# Reshaping a minibinder against a SnoaL-like protein

The starting design is a helical minibinder of 71 residues, and the prediction finds no reliable way for it to sit on its target, a SnoaL-like domain-containing protein from Bacteroidota. Every structure and binding effect here is computed rather than measured.

Target: MNINSKTRTVVIVILMLVSFTNQSMAQGAKMQVKTANDNRQVVDSFFSAMEEQKFEVIKEIFAENAVQLLPYAPEGFPNRLEGSEAIYKQFSGLNAYFGQMKFTREIFATEVPNFFFVKFKGDMEVKSGGNYKNDYLATFKLKNGKIIEYAEYFNPIVMAKTFGIKLN

Starting design: MSEAEKKKRAKLTHGFGMAASWMPPEAFLDHLKRVFESDYDVSEEVKVEIIKEVAKEHGVDEKEVEKILKA

The two are predicted to dock like this:
């Protein structure tokens, strides 16, 4: 191939531009993986904070206007909490009734980096005696590294039987 | 009070107390009213004592509780 100086220069510039764009695409993909891993750590830290009784972490990891949903809450129980302060008060208030808590969890990343599905089991010492054990499904939606929505699907039959609550 | 009744009282007291930690104050008064109106297979005297105990634990004004119990 008989290439003059201007043709070689154009080919070199095109190859540099292609290489630069490939490097930018690789950096973008690496950033998306890092963001998903960071968000997974935020979700895991919610459970660790509960187990370690570090409830101030709730205020750090939940957005100020975050929402907690409790879709299976029995009639007469709240099924929605609005704001990180209300969410914090709920979880920190559990100290009056529960001792040690353990949450065995499986955290599933989805194709949306800011949305997680969690399957977990809770085992909580009841201060009046015995243990409360339940199975849960949950979803976490995050924005800018903070939880904006936490949907908790606890088993209401197990909860009601444990505490003698009548279901309607 | 029989041993069975003591156990049931303790279980109900804990369940209602736990539920109260989920609630804002205004919803908690409505919850206590629904508990008072419901049948839990305990005497009315025991149910009233449970409601008062849970309300005290959560800092609810005793006069507000008495309004619920008299409605």

Each mutant is built on the working design, the best one so far, and compared with it. All changes are in the binder.

## L12Q + A19E + M23L

Predicted binding is weaker. Two nonpolar residues in helix 1, Leu12 and Ala19, become polar, while Met23 in the following loop becomes a branched leucine. Losing hydrophobic surface may be the cost, but neither version is placed securely enough to tell.

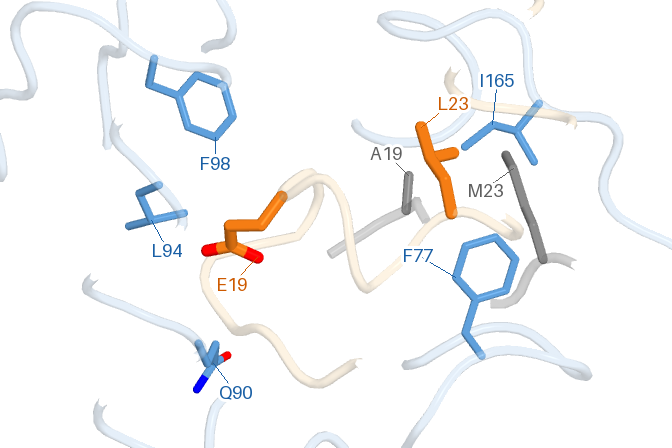
M23L and A19E with the old binder overlaid on the new pose, showing old side chains in gray, new ones in orange, and target residues including Phe77, Leu94 and Phe98 in blue. Only one of the repeated predictions is pictured each time, with dashes for its possible hydrogen bonds; the text goes by what most predictions agree on, which may be fewer bonds.

## L12A + G15D

This pair also weakens predicted binding. In helix 1, Leu12 shrinks to alanine and Gly15 acquires a negative charge. Aspartate is costly to bury and a poor helix former, though without a settled pose these are only possible reasons.

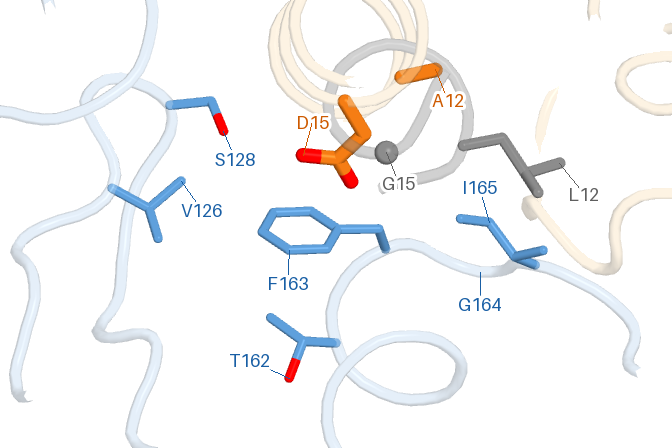
G15D and L12A, shown with target residues including Val126, Phe163 and Ile165.

## M18I + E57I

The mutant is predicted to bind more weakly. Isoleucine replaces both the flexible Met18 in helix 1 and the charged Glu57 in helix 3. Its branch near the backbone may suit these helices less well, but there are no dependable contacts to inspect.

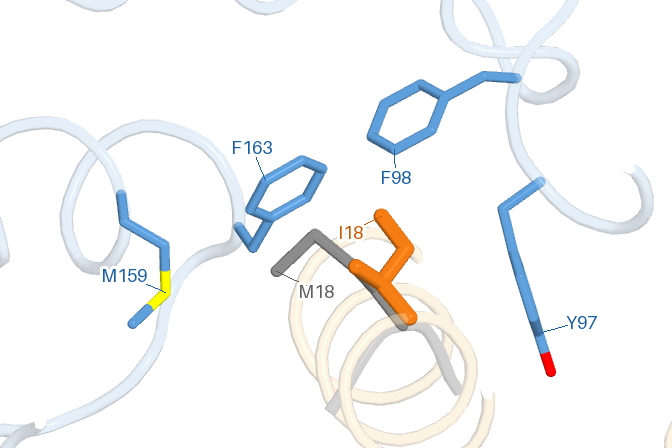
M18I with the target's Tyr97, Phe98, Met159 and Phe163.

## G17L + W22N

Again, computed binding is weaker. Helix 1 gains bulk at Gly17 and trades the broad ring of Trp22 for a small amide. Either crowding or lost aromatic surface could be responsible, and the binder's position remains uncertain.

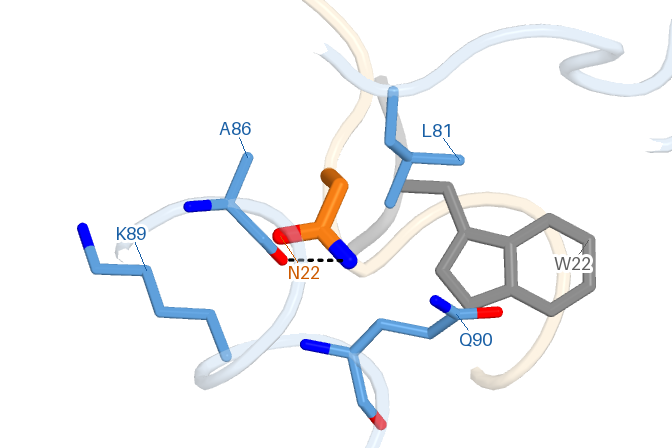
W22N with the target's Leu81, Lys89 and Gln90, the old binder overlaid on the new pose.

## S21Q + V48E

These changes give weaker predicted binding. Ser21 in helix 1 grows into a longer polar residue, and Val48 in helix 3 becomes charged. The charge might disturb the binder's own packing, though no reliable interface is available to explain the result.

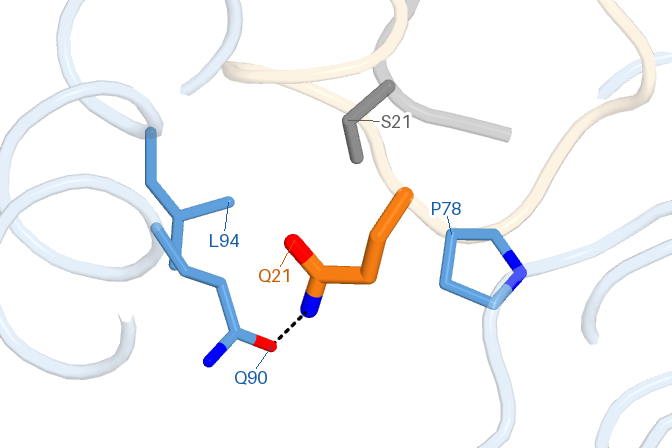
S21Q with the target's Pro78, Gln90 and Leu94, the old binder superimposed on the new pose.

## Y40F + E57D

Predicted binding is about the same. Both changes are conservative: Tyr40, in a loop, loses its hydroxyl, and Glu57 shortens while keeping its charge. The binder still has no clear seat.

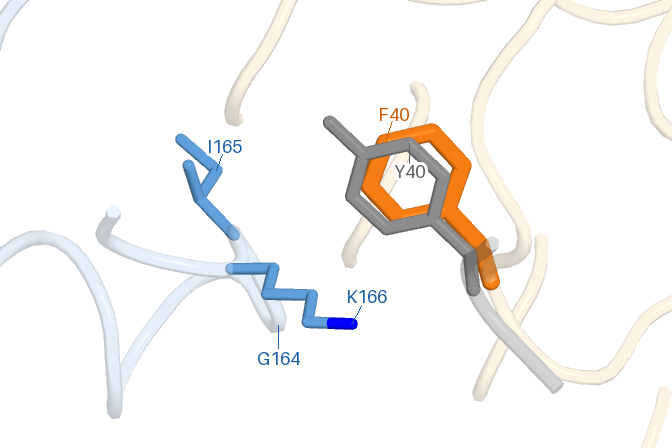
Y40F with the target's Gly164, Ile165 and Lys166.

## H14N + Y40L

Modelled binding holds roughly steady. His14 in helix 1 becomes a smaller polar residue, and Tyr40 swaps its ring for an aliphatic chain. The pose stays unresolved.

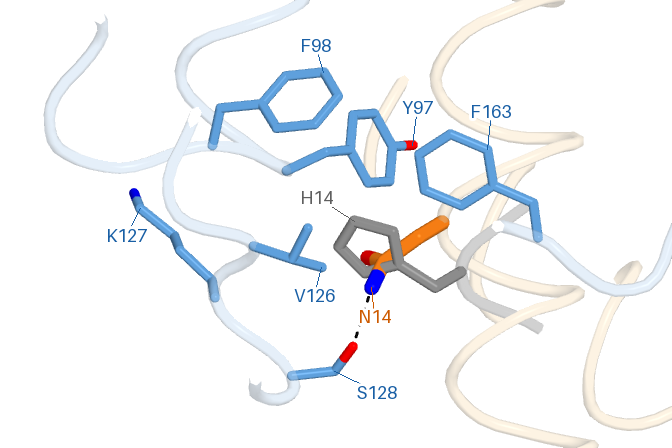
H14N with target residues including Tyr97, Phe98 and Phe163.

## G17Q + W22Y

Binding is predicted to be weaker. Position 22 stays aromatic but shrinks, and Gly17 gains a polar side chain, still without a trustworthy pose. Both mutants that alter these two helix 1 positions fare poorly, but neither reveals which position matters.

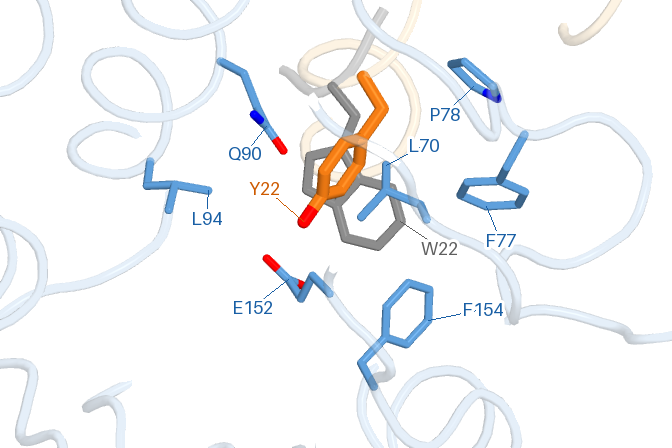
W22Y with target residues including Leu70, Phe77, Pro78 and Gln90.

## K11R + S21D + R34S

The trio leaves predicted binding essentially unchanged. Helix 1 keeps a positive charge at position 11 and gains a negative one at 21, while helix 2 loses Arg34. Shifting these charges does not settle the pose, and the starting sequence remains the working design.

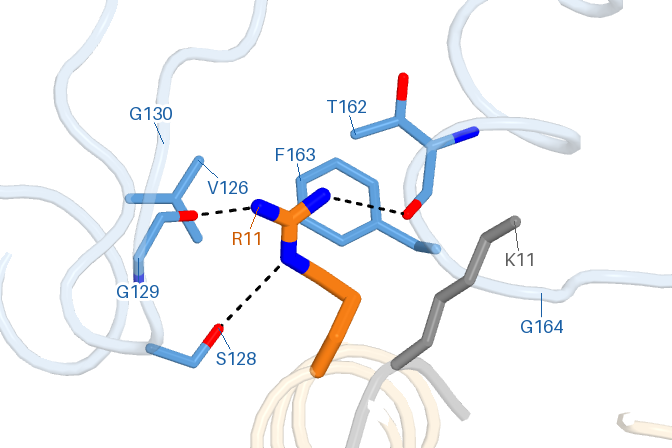
K11R with target residues including Ser128, Gly129 and Phe163.

## T13L + H14A + G15F

Predicted binding is far stronger, and this mutant becomes the working design. With three consecutive helix 1 residues now hydrophobic, the binder takes a definite pose. Phe15 nestles against the target's Phe77, Met159, Phe163 and Ile165. Ala14 also meets target Phe163, and Leu13 grazes target Tyr97.

An aromatic ring suits that greasy patch, where glycine has no side chain to offer. Phe15 is a plausible anchor, although the gain belongs to the three changes together.

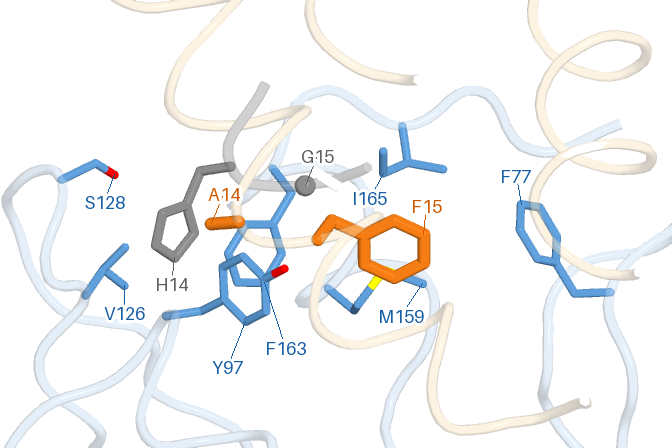
H14A and G15F with target residues including Phe77, Met159, Phe163 and Ile165.

## M23Y + H31F

This pair strengthens predicted binding and is kept. In the loop, Met23 rested on target Pro78. Tyr23 retains that contact, adds target Phe77 and hydrogen bonds to the backbone of target Gly76. In helix 2, His31 had bonded to that same backbone and lain against Gly76 and Phe77, whereas Phe31 only brushes Phe77.

Elsewhere, binder Arg34 picks up a bond to the Gly76 backbone, and binder Met18 reaches target Met159 and Phe163. The binder's Phe16 and Phe28 lose target Phe77, and Phe16 also leaves Ile165. Tyrosine's combination of ring and hydroxyl may suit this target loop, which offers both nonpolar surface and polar backbone.

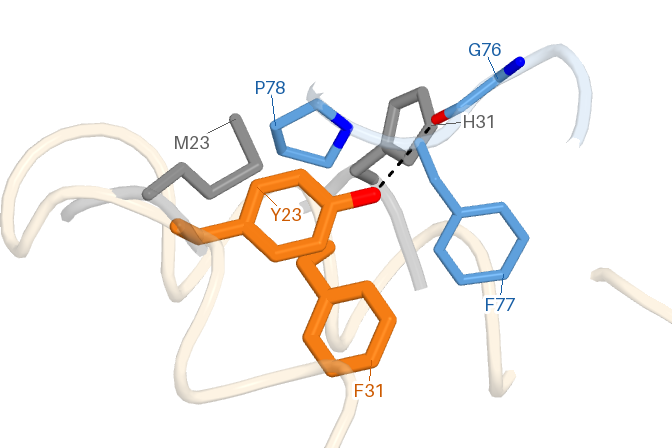
M23Y and H31F with the target's Gly76, Phe77 and Pro78.

## F36Y + E62L

Computed binding is stronger again, so both changes carry forward. Neither position 36 in helix 2 nor position 62 in helix 4 has a lasting contact with the target, before or after. Binder Ala10 now leans on target Ser128, but that hardly explains the gain, which may arise within the binder's own fold.

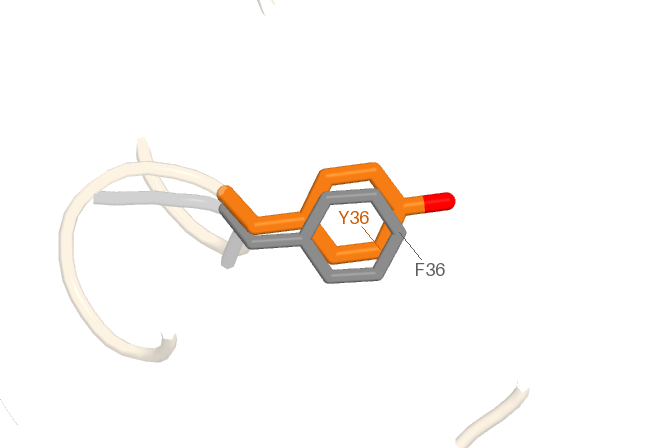
F36Y, with no target residue near enough to draw.

## F15G + Y40L

The mutant has weaker predicted binding and is set aside. Without its ring, position 15 loses target Phe77 and Met159 and only skims Phe163 and Ile165. Leu40 gives up the contact that Tyr40 made with target Ile165, and binder Ala10 parts from target Ser128.

The binder's Leu12, Phe16 and Met18 find target Gly164, Ile165 and Tyr132, respectively, apparently without making up the loss. Uncovering the hydrophobic patch is the likely cause, though F15G is not tested alone.

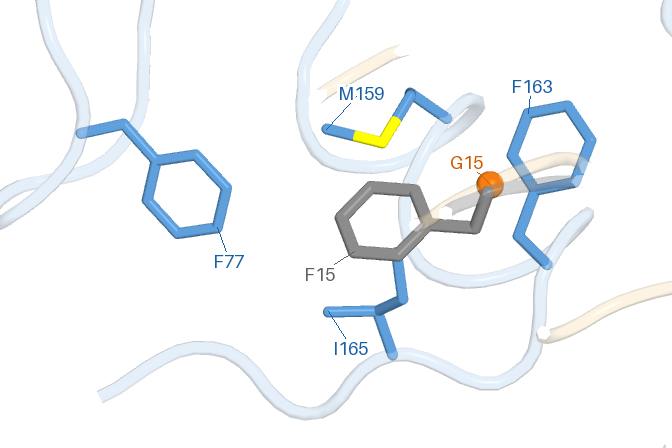
F15G with the target's Phe77, Met159, Phe163 and Ile165.

## A14V + Y40L

Here predicted binding is stronger, and the working design takes both changes. Where Ala14 met only target Phe163, the larger Val14 also reaches Tyr97 and Phe98. Leu40 again lets go of target Ile165, which binder Phe16 now touches. Binder Ala10 loses its contact and backbone hydrogen bond with target Ser128, and binder Leu13 leaves Tyr97.

Valine may fill the space among the aromatic rings better, but the loop change could equally contribute.

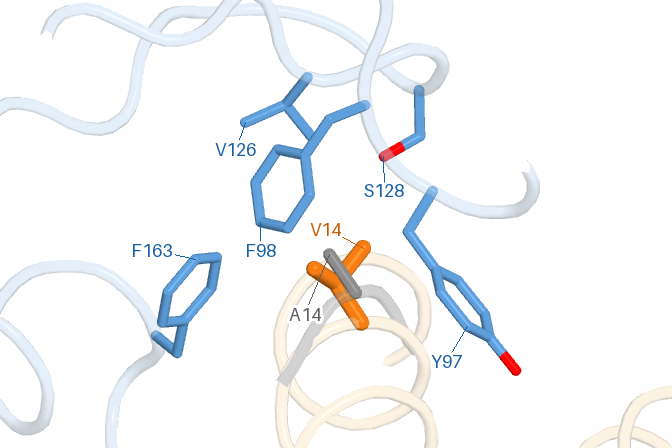
A14V with target residues including Tyr97, Phe98 and Phe163.

## V14A + F28Q

Modelled binding comes out stronger, and both changes stay. Back as alanine, position 14 holds on to target Phe98 but loses Tyr97 and Phe163. Position 28 in helix 2 has no persistent target contact as either residue. Binder Trp22 gains a hydrogen bond to target Gln90, Ala10 and Leu13 return to target Ser128 and Tyr97, and Met18 slips off target Met159.

Opposite swaps at position 14 have each accompanied a gain, so neither residue is clearly preferable. A polar glutamine may suit a site away from the interface, but its effect is not isolated.

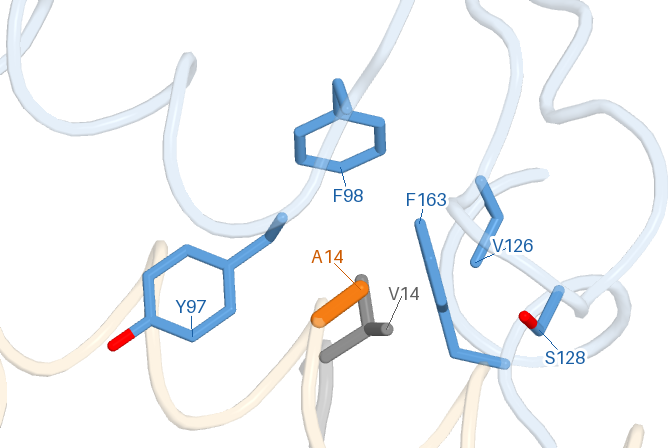
V14A with target residues including Tyr97, Phe98 and Phe163.

## K7M + V54I

Predicted binding scarcely moves, and the working design stays as it is. Met7 in helix 1 lies against target Gly129 just as lysine did, suggesting that the charge is dispensable there. In helix 3, Ile54 makes the same glancing contact with target Tyr97 as valine.

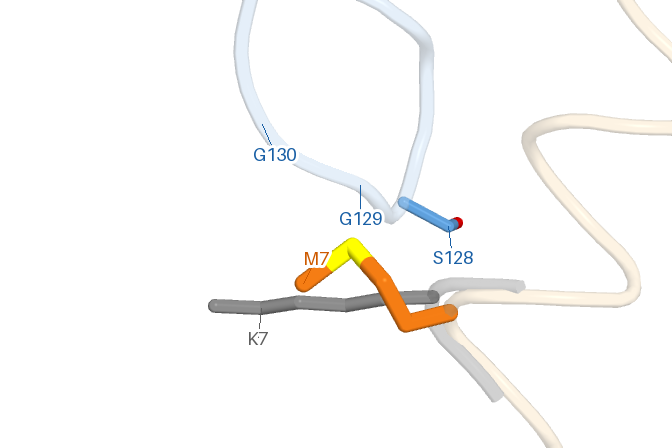
K7M with the target's Ser128, Gly129 and Gly130.

## The resulting design

The best design carries T13L + H14A + G15F + M23Y + F28Q + H31F + F36Y + Y40L + E62L. Its predicted binding is far stronger than that of the start, with a confidently modelled interface.

Final design: MSEAEKKKRAKLLAFFGMAASWYPPEAQLDFLKRVYESDLDVSEEVKVEIIKEVAKEHGVDLKEVEKILKA

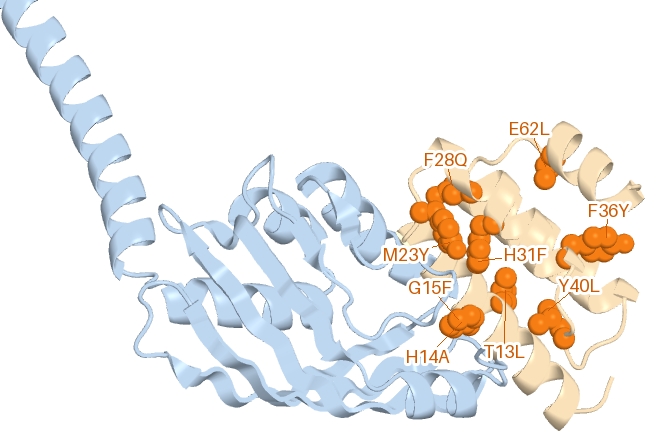
The whole final complex, with the target in pale blue, the binder in pale orange and side chains that differ from the start as orange spheres.

## What this target wants

The predictions favor a hydrophobic face on binder helix 1. At its center, an aromatic Phe15 covers the target's Phe77, Met159, Phe163 and Ile165, beside a small nonpolar residue, alanine or valine, at position 14. Leu13 meets target Tyr97, Phe16 meets target Ile165, and the flexible Met18 lies against target Leu94, Phe98 and Phe163.

Where that helix ends, they favor rings that can also hydrogen bond. Binder Trp22 and Tyr23 both rest on target Phe77 and Pro78, bonding to Gln90 and the Gly76 backbone, respectively. Helix 3 adds polar support, with Glu57 against target Ala96 and Tyr97, and His58 bonded to Tyr97.

The predictions argue against removing the ring at binder position 15, shrinking Trp22, replacing Met18 with isoleucine, or putting acidic residues at positions 15 and 19. Each of those changes comes with others, so the firmer lesson concerns the surface as a whole: keep its center nonpolar and place hydrogen bonds around the edge.